Biochemist: The target is branched-chain amino acid dehydrogenase (deaminating) from Actinomycetota.

Target sequence: MDVFDRIGADDYEQVVFCHDRGTGLRAIVAVHSTRLGPALGGTRFYPYPSEADGLEDVLRLARGMTYKAAAAGLDLGGGKAVIFGDPRRDKSEALLRAYARHVEALGGRYLTAEDVGTTQADMDIVRRETRFVTGVSRELGGSGDPSDATAYGVLWAMKAVAQRLWGDTSLVGRHVAVAGVGKVGRALVGHLAEERARVTVADVTPVAVEWAVTEVGAEVVAVEKIHAVECDIYSPCALGGVLNTSTIPELRCAAVLGSANNQLADGAASARLLADAGVLYAPDFVVNAGGLINIAEELAPGGYHPDLARAAVRRIFDTLTSVLSAAEQDGVTTAEAADRRAQDRIAALSAVHQIRIPS

Starting minibinder: MSKVEAVFRTLKALIEENPDEVSPESLQAWFAQALEENPDLTDEEEMEAADLFADELEKIVELEDPDMTYPAAQFLAEEIIDELEEQQ

The two are predicted to dock like this:
């Protein structure tokens, strides 16, 4: 791999190779963009087959974080870190503290958090050496479990879709089919009951299904049937890739939006199929941004404040409204409109940040 | 060993016995099977297991590349077991 060709193709600002012989640390930190603010992205600890695989992964993920943060309206760029090794054998406090000192040396250009192979407890260890970490325990000022914020964002996205499709933000009497009744799905189902919506659920876990039936009188279907329920809104809140060439033709809903990541099996192609089927797709990274918006509030000058975080999450309504309007005006898919909105935000605010502020 | 941990040791065995079939979809099916094979959980323990599974699955689903998603999926159960043992 020619590293400079790869990082030049998508205009990465910085890639740092971190090493410490005494602890065995081998890591890569990618800073894709700081144009909107510090680069945010988690630390993945994983036994990559090769250095090239680790480099490709960290670059792809860092870029993804840039567009996710921009689409969410945050003042953050995109970054990511990978640590090479088996987290069960190679992870130690000393290794994590060596890593954290490399994060500190970046001077706030990169903010880290947990990802595959790291935990909140690991972030607490990192916090002992650097302040440039989120997702720490509540004792250290963390925001806790983001599931409520994620579900709250999905609810407000549903209200934006309701306004678009039916001229009213009310979900009263609307039929919502929720795939997945985990922590986010349960919170969402609770909100839908408070909104007096009719709910159908599917989950592989019997107790989660029983909870939904007991709590809100939900109807139940098999996991493999939930996408085909005749409803107003189908809400994927578990697996990715659920919107594909097999499932899209079977949809019997007016709109699809939920908390699951990567709902489109084949990005642009899946979005085109949804549009051709007359189904409104609300882009997953816009709809499910409540958790990211919530954790970003840990970075506020006064620290994390739940009321401010919930107010920030509610703005997903406005963001999605803008995306849906732009898609109609420009004759493009909603997925394409969301990507363009993220790109336009980066471009516009990059010009403002050329105004120098003394350190 | 907790009953919640036993669920994930069952899931780990299913993953290790079927390495070429590991995916987010198969993990869901095998988690359901692991629950069936460990029927003595209280509702609270079953919900705890489901939440732990969903949290780790969400991290894996967030991976945008199937070539990286499926290798990460192979370690899902071990990550949960390690977290449970660290809480002791």
């Amino acid at each position: 791999m020619d590293v400079f060709d790869r990082i030049g193709a998508d205009d990465y600002e910085q890639v740092v190779f971190c090493h410490d012989r005494g602890t065995g640390l081998r890591a890569i930190v990618a800073v894709h963009s700081t144009r909107l603010g510090p680069a945010l992205g988690g630390t993945r600890f994983y036994p990559y087959p090769s250095e090239a695989d680790g480099l490709e992964d960290v670059l792809r993920l860092a870029r993804g974080m840039t567009y996710k943060a921009a689409a969410a309206g945050l003042d953050l760029g995109g970054g990511k870190a990978v640590i090479f090794g088996d987290p069960r054998r190679d992870k130690s406090e000393a290794l994590l503290r060596a890593y954290a000192r490399h994060v500190e040396a970046l001077g706030g250009r990169y903010l880290t958090a947990e990802d595959v192979g790291t935990t909140q407890a690991d972030m607490d260890i990192v916090r002992r050496e650097t302040r440039f970490v989120t997702g720490v325990s509540r004792e250290l000022g963390g925001s806790g479990d983001p599931s409520d914020a994620t579900a709250y964002g999905v609810l407000w996205a549903m209200k934006a879709v309701a306004q678009r499709l039916w001229g009213d933000t009310s979900l009263v009497g609307r039929h919502v089919a929720v795939a997945g009744v985990g922590k986010v799905g349960r919170a969402l189902v609770g909100h839908l009951a408070e909104e007096r919506a009719r709910v159908t659920v599917a989950d592989v876990t019997p107790v989660a299904v029983e909870w939904a039936v007991t709590e809100v009188g939900a109807e139940v279907v098999a996991v493999e049937k939930i996408h085909a329920v005749e409803c107003d809104i189908y809400s994927p809140c578990a697996l990715g890739g659920v919107l594909n060439t097999s499932t899209i033709p079977e949809l019997r809903c007016a709109a699809v939006l939920g908390s699951a990541n990567n709902q489109l099996a084949d990005g642009a192609a899946s979005a085109r199929l949804l549009a051709d089927a007359g189904v409104l797709y609300a882009p997953d990274f816009v709809v499910n941004a409540g958790g990211l918006i919530n954790i970003a509030e840990e970075l506020a000058p006064g620290g994390y404040h739940p009321d401010l975080a919930r107010a920030a999450v509610r703005r997903i309504f406005d963001t999605l409204t803008s995306v849906l309007s732009a898609a109609e005006q420009d004759g493009v898919t909603t997925a394409e409109a969301a990507d363009r909105r993220a790109q336009d935000r980066i471009a516009a605010l990059s010009a403002v940040h050329q105004i120098r502020i003394p350190s | 060993m907790s009953k919640v941990e036993a669920v994930f040791r069952t899931l780990k065995a299913l993953i290790e016995e079927n390495p070429d079939e590991v995916s987010p979809e198969s993990l869901q099916a095998w988690f359901a099977q692991a629950l069936e094979e460990n029927p003595d959980l209280t509702d609270e323990e079953e919900m705890e297991a489901a939440d732990l599974f969903a949290d780790e699955l969400e991290k894996i689903v967030e991976l945008e590349d199937p070539d990286m998603t499926y290798p990460a999926a192979q370690f899902l159960a071990e990550e949960i077991i390690d977290e449970l043992e660290e809480q002791q």

All structures and outcomes here are computed predictions, with no measurements behind them.

The first round makes Q28A and M47F. Binder Q28, in helix 2, rests against target V204 and L239, and M47, in helix 3, against target R186 and V207. I'm curious whether the pair leaves the target bound more firmly.

Structural biologist: No, less firmly in the prediction, so the starting design remains the current lead. A28 only grazes V204, while F47 keeps methionine's partners and adds target A208 and W211. Lost helix 2 packing may outweigh that gain, but neither substitution is tested alone.

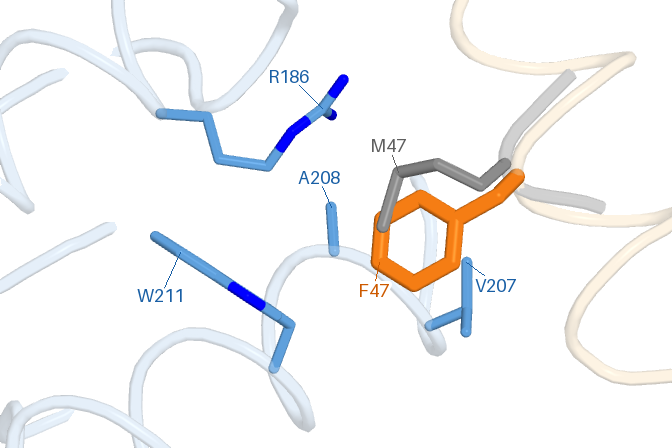
M47F beside target R186, V207, A208 and W211, with the old side chain gray, the new one orange and target residues blue. Here and below, any dashes link polar atoms that lie close in one sampled model; a bond that most other predictions lack is treated as absent in the text.

Biochemist: Binder loop residue M68 touches target Y48 and D57, and D82, in helix 4, touches target R88. Is M68F with D82E predicted to strengthen or weaken binding?

Structural biologist: Neither; predicted binding stays about the same, and the pair is dropped. F68 finds no lasting partner. The longer E82 forms a salt bridge with target K91 but approaches the target's negative D122, so gains and losses may cancel.

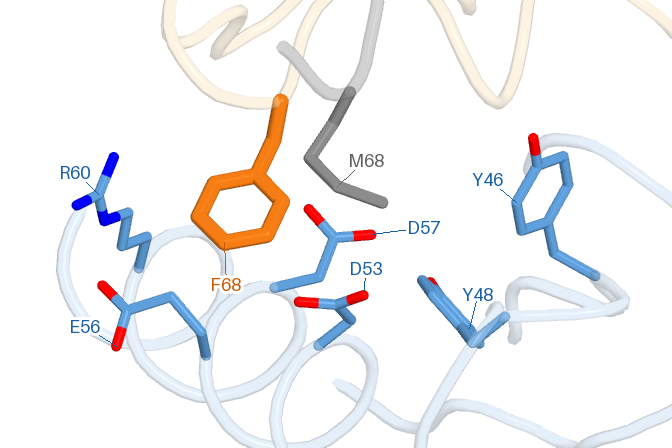
M68F with target Y46, Y48, D53, E56, D57 and R60.

Biochemist: Binder E46, in helix 3, lies against target T205 and V207 and hydrogen-bonds to the V207 backbone. Is complex formation favoured or disfavoured by E46K?

Structural biologist: Disfavoured, by prediction, so E46 stays. Lysine still touches V207 but loses T205 and the hydrogen bond, and binder L35, L57 and L63 lose contacts too. A positive charge may suit this spot poorly.

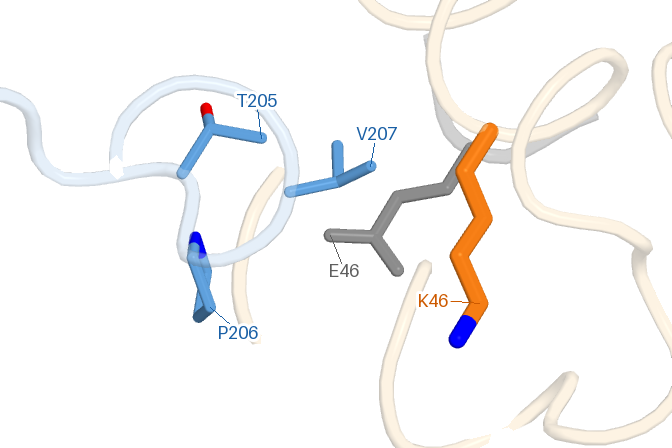
E46K with target T205, P206 and V207.

Biochemist: How would you rate E46Q, at that same contact with target T205 and V207?

Structural biologist: Most likely neutral for predicted binding, and the current lead stands. Glutamine keeps the V207 contact and backbone hydrogen bond, which suggests the negative charge is dispensable.

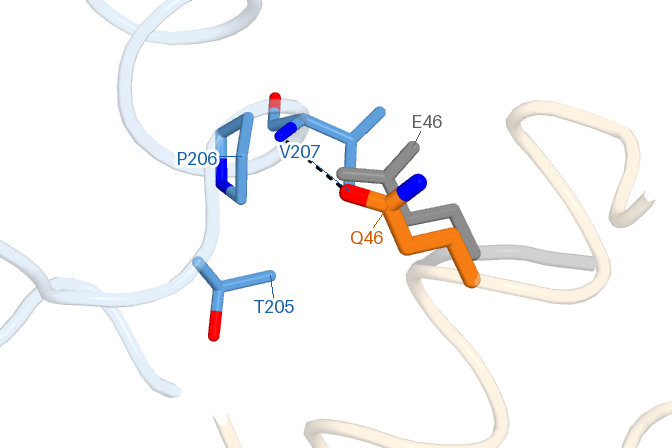
E46Q with target T205, P206 and V207.

Biochemist: Binder E25, in helix 2, meets target L239, and loop residue E62 meets target N261. Does E25N with E62S make a stronger binder than the current lead?

Structural biologist: No, it is modelled as equivalent and is not kept. The shorter N25 just brushes L239, and S62 skims target N261 and N262. Those glutamate contacts probably contribute little.

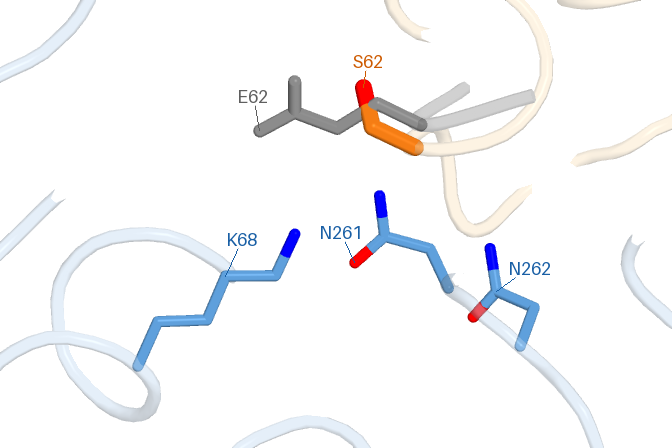
E62S with target K68, N261 and N262.

Biochemist: In binder helix 4, E78 leans on target R88 and forms a salt bridge with it. Is E78G harmful or helpful?

Structural biologist: Apparently neither, in the prediction, so E78 remains. Glycine gives up the bridge, while binder F75 picks up target P87 and G117. Either that compensates or the bridge is worth little.

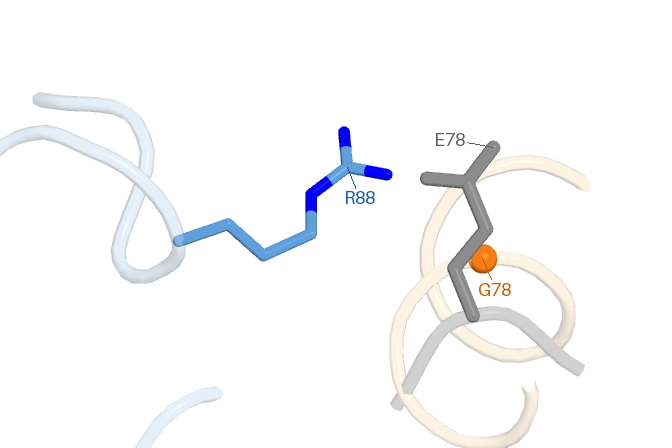
E78G with target R88.

Biochemist: Its neighbour E79 hardly reaches target P87 and R88. I'd like your view on whether E79F holds the target more firmly than the current lead does.

Structural biologist: Yes, more firmly as modelled, and this variant becomes the current lead. The ring settles against target P87, G117 and T119, and binder F75 also gains P87. An aromatic face probably covers this uncharged patch better than a carboxylate, which prefers water.

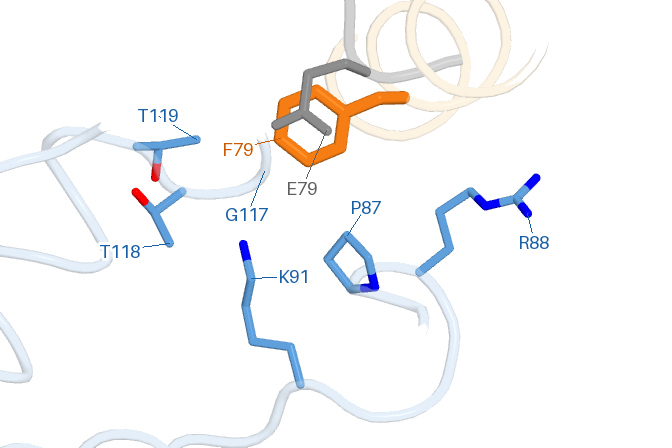
E79F with target P87, R88, K91, G117, T118 and T119.

Biochemist: Binder D43, in helix 3, touches target V207 near the like-charged E210. Loop residue E64 now has a salt bridge to target R60. Should D43L with E64V strengthen or weaken binding?

Structural biologist: Neither; computed binding is about level, and both are set aside. L43 removes the charge repulsion but makes little contact, while V64 trades the bridge for packing against target R44, Y46 and V116. Binder E46 also loses its hydrogen bond. These exchanges may balance out.

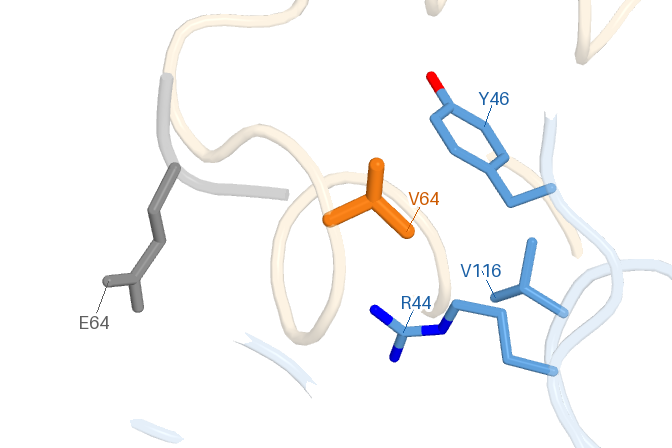
E64V with target R44, Y46 and V116, the old binder laid onto the new pose.

Biochemist: Binder D43 and E46 both touch target V207, with E46 also reaching T205 and bonding to the V207 backbone. Do D43S and E46M together favour or disfavour the complex?

Structural biologist: Neither; predicted formation is unaffected, so the current lead holds. S43 scarcely meets V207, and M46 lies against it without the hydrogen bond. That bond seems replaceable, although binder K59 may compensate through new polar contacts with target R44, E114 and T118.

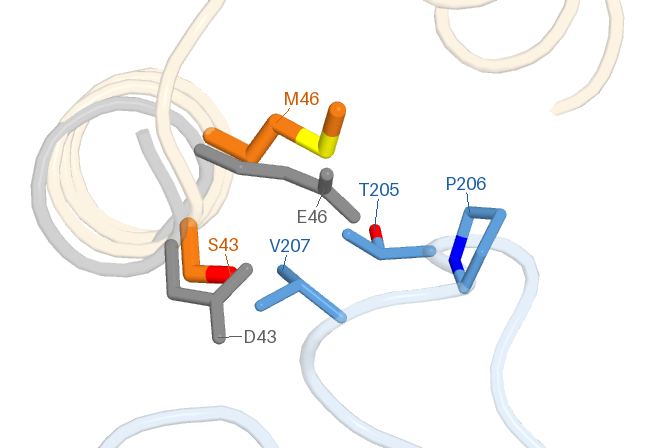
E46M and D43S with target T205, P206 and V207.

Biochemist: Rate E46Y, again replacing the glutamate beside target T205 and V207.

Structural biologist: Most likely very harmful: predicted binding falls sharply, and E46 stays. Tyrosine retains only the packing against V207. Methionine also lacks the hydrogen bond yet is tolerated alongside D43S, so I suspect the bulky, rigid ring. The contacts alone don't explain so large a drop.

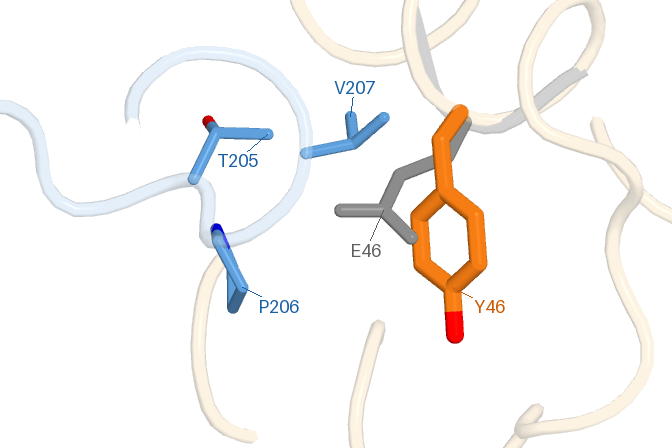
E46Y with target T205, P206 and V207.

Biochemist: In the binder loop, E64 pairs with target R60, while D65 has no stable partner. Does E64A with D65G give a stronger binder?

Structural biologist: Yes, stronger by prediction, and both join E79F in the current lead. Neither new residue steadily touches the target, but binder L63 gains target V116. A less negative, more flexible loop may settle better, though the contacts offer little explanation and neither substitution can take sole credit.

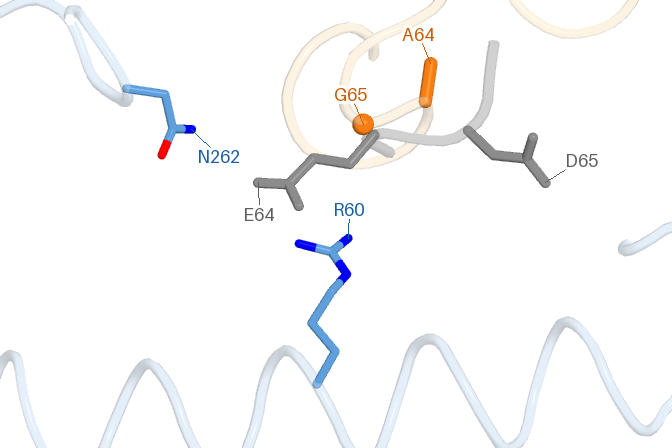
E64A and D65G with target R60 and N262.

Biochemist: Binder I60, in helix 3, lightly brushes target Y46 and V116, and A72, in helix 4, just reaches Y46. Is I60F with A72L harmful or helpful?

Structural biologist: Apparently harmful to predicted binding, so neither is adopted. F60 now presses on V116 and L72 on Y46, but binder F75 loses V116, and binder E25 and E62 lose contacts with target L239 and R60, respectively. The added bulk may displace other parts of the interface.

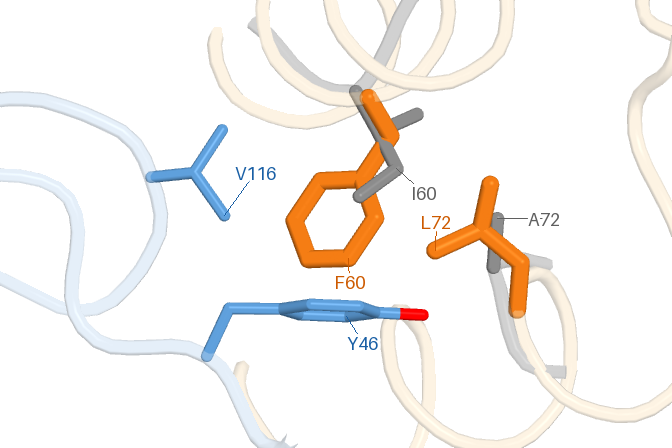
I60F and A72L with target Y46 and V116.

Biochemist: In binder helix 3, A50 sits against target T205, while V61 now makes no consistent contact. Is complex formation favoured or disfavoured by A50G with V61Q?

Structural biologist: Favoured, in the prediction, and both are carried forward. G50 nearly lets go of T205. Q61 hydrogen-bonds to the backbones of target A238 and G240, rests on L239 and makes a backbone hydrogen bond with N262. Binder F31 and E46 gain target V204 and P206, respectively. The amide plausibly anchors this target loop, though glycine may also let the helix sit closer.

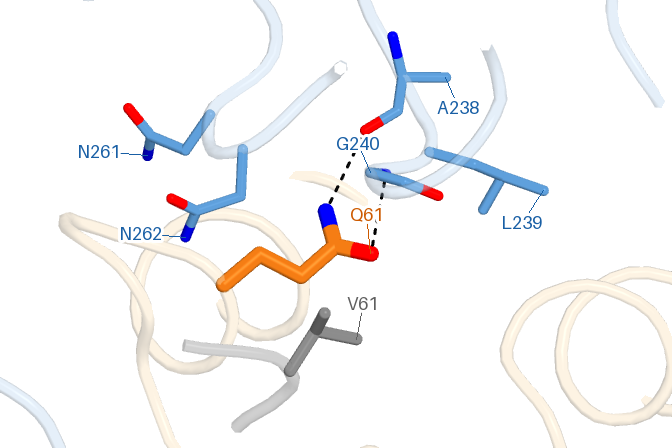
V61Q with target A238, L239, G240, N261 and N262.

Biochemist: Which design comes out best overall?

Structural biologist: The one carrying A50G, V61Q, E64A, D65G and E79F. It is predicted to bind far better than the start, with a confidently modelled interface.

Its sequence: MSKVEAVFRTLKALIEENPDEVSPESLQAWFAQALEENPDLTDEEEMEAGDLFADELEKIQELAGPDMTYPAAQFLAEFIIDELEEQQ

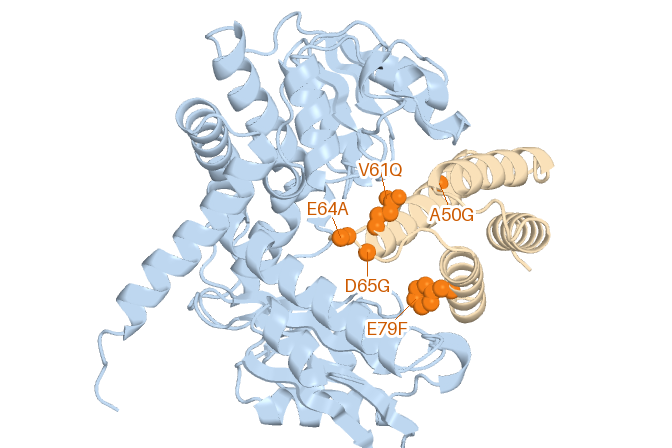
The whole final complex, with the target pale blue, the binder pale orange and side chains that differ from the start as orange spheres.

Biochemist: What does this target want from a binder?

Structural biologist: The predictions favour an aromatic residue at binder position 79, beside F75, covering the target surface around P87 and G117. That is the only gain traced to a single substitution. They also favour two pairs: glutamine at 61, bonding to the target backbone around L239, together with glycine at 50; and small, uncharged residues at 64 and 65.

Helix 3 carries much of the modelled interface through complementary charges, with binder D51, D55 and K59 meeting target R186, K183 and E114, respectively, although these positions are never varied. Binder Q28, F31, L35, E46 and M47 cover the target stretch from V204 to A208. Position 46 suits glutamate and tolerates glutamine, or methionine alongside D43S.

The predictions argue against lysine and especially tyrosine at 46, and against Q28A with M47F or I60F with A72L. Extra bulk is not favoured everywhere, even when it adds local contact, and the salt bridges to target R60 and R88 appear expendable.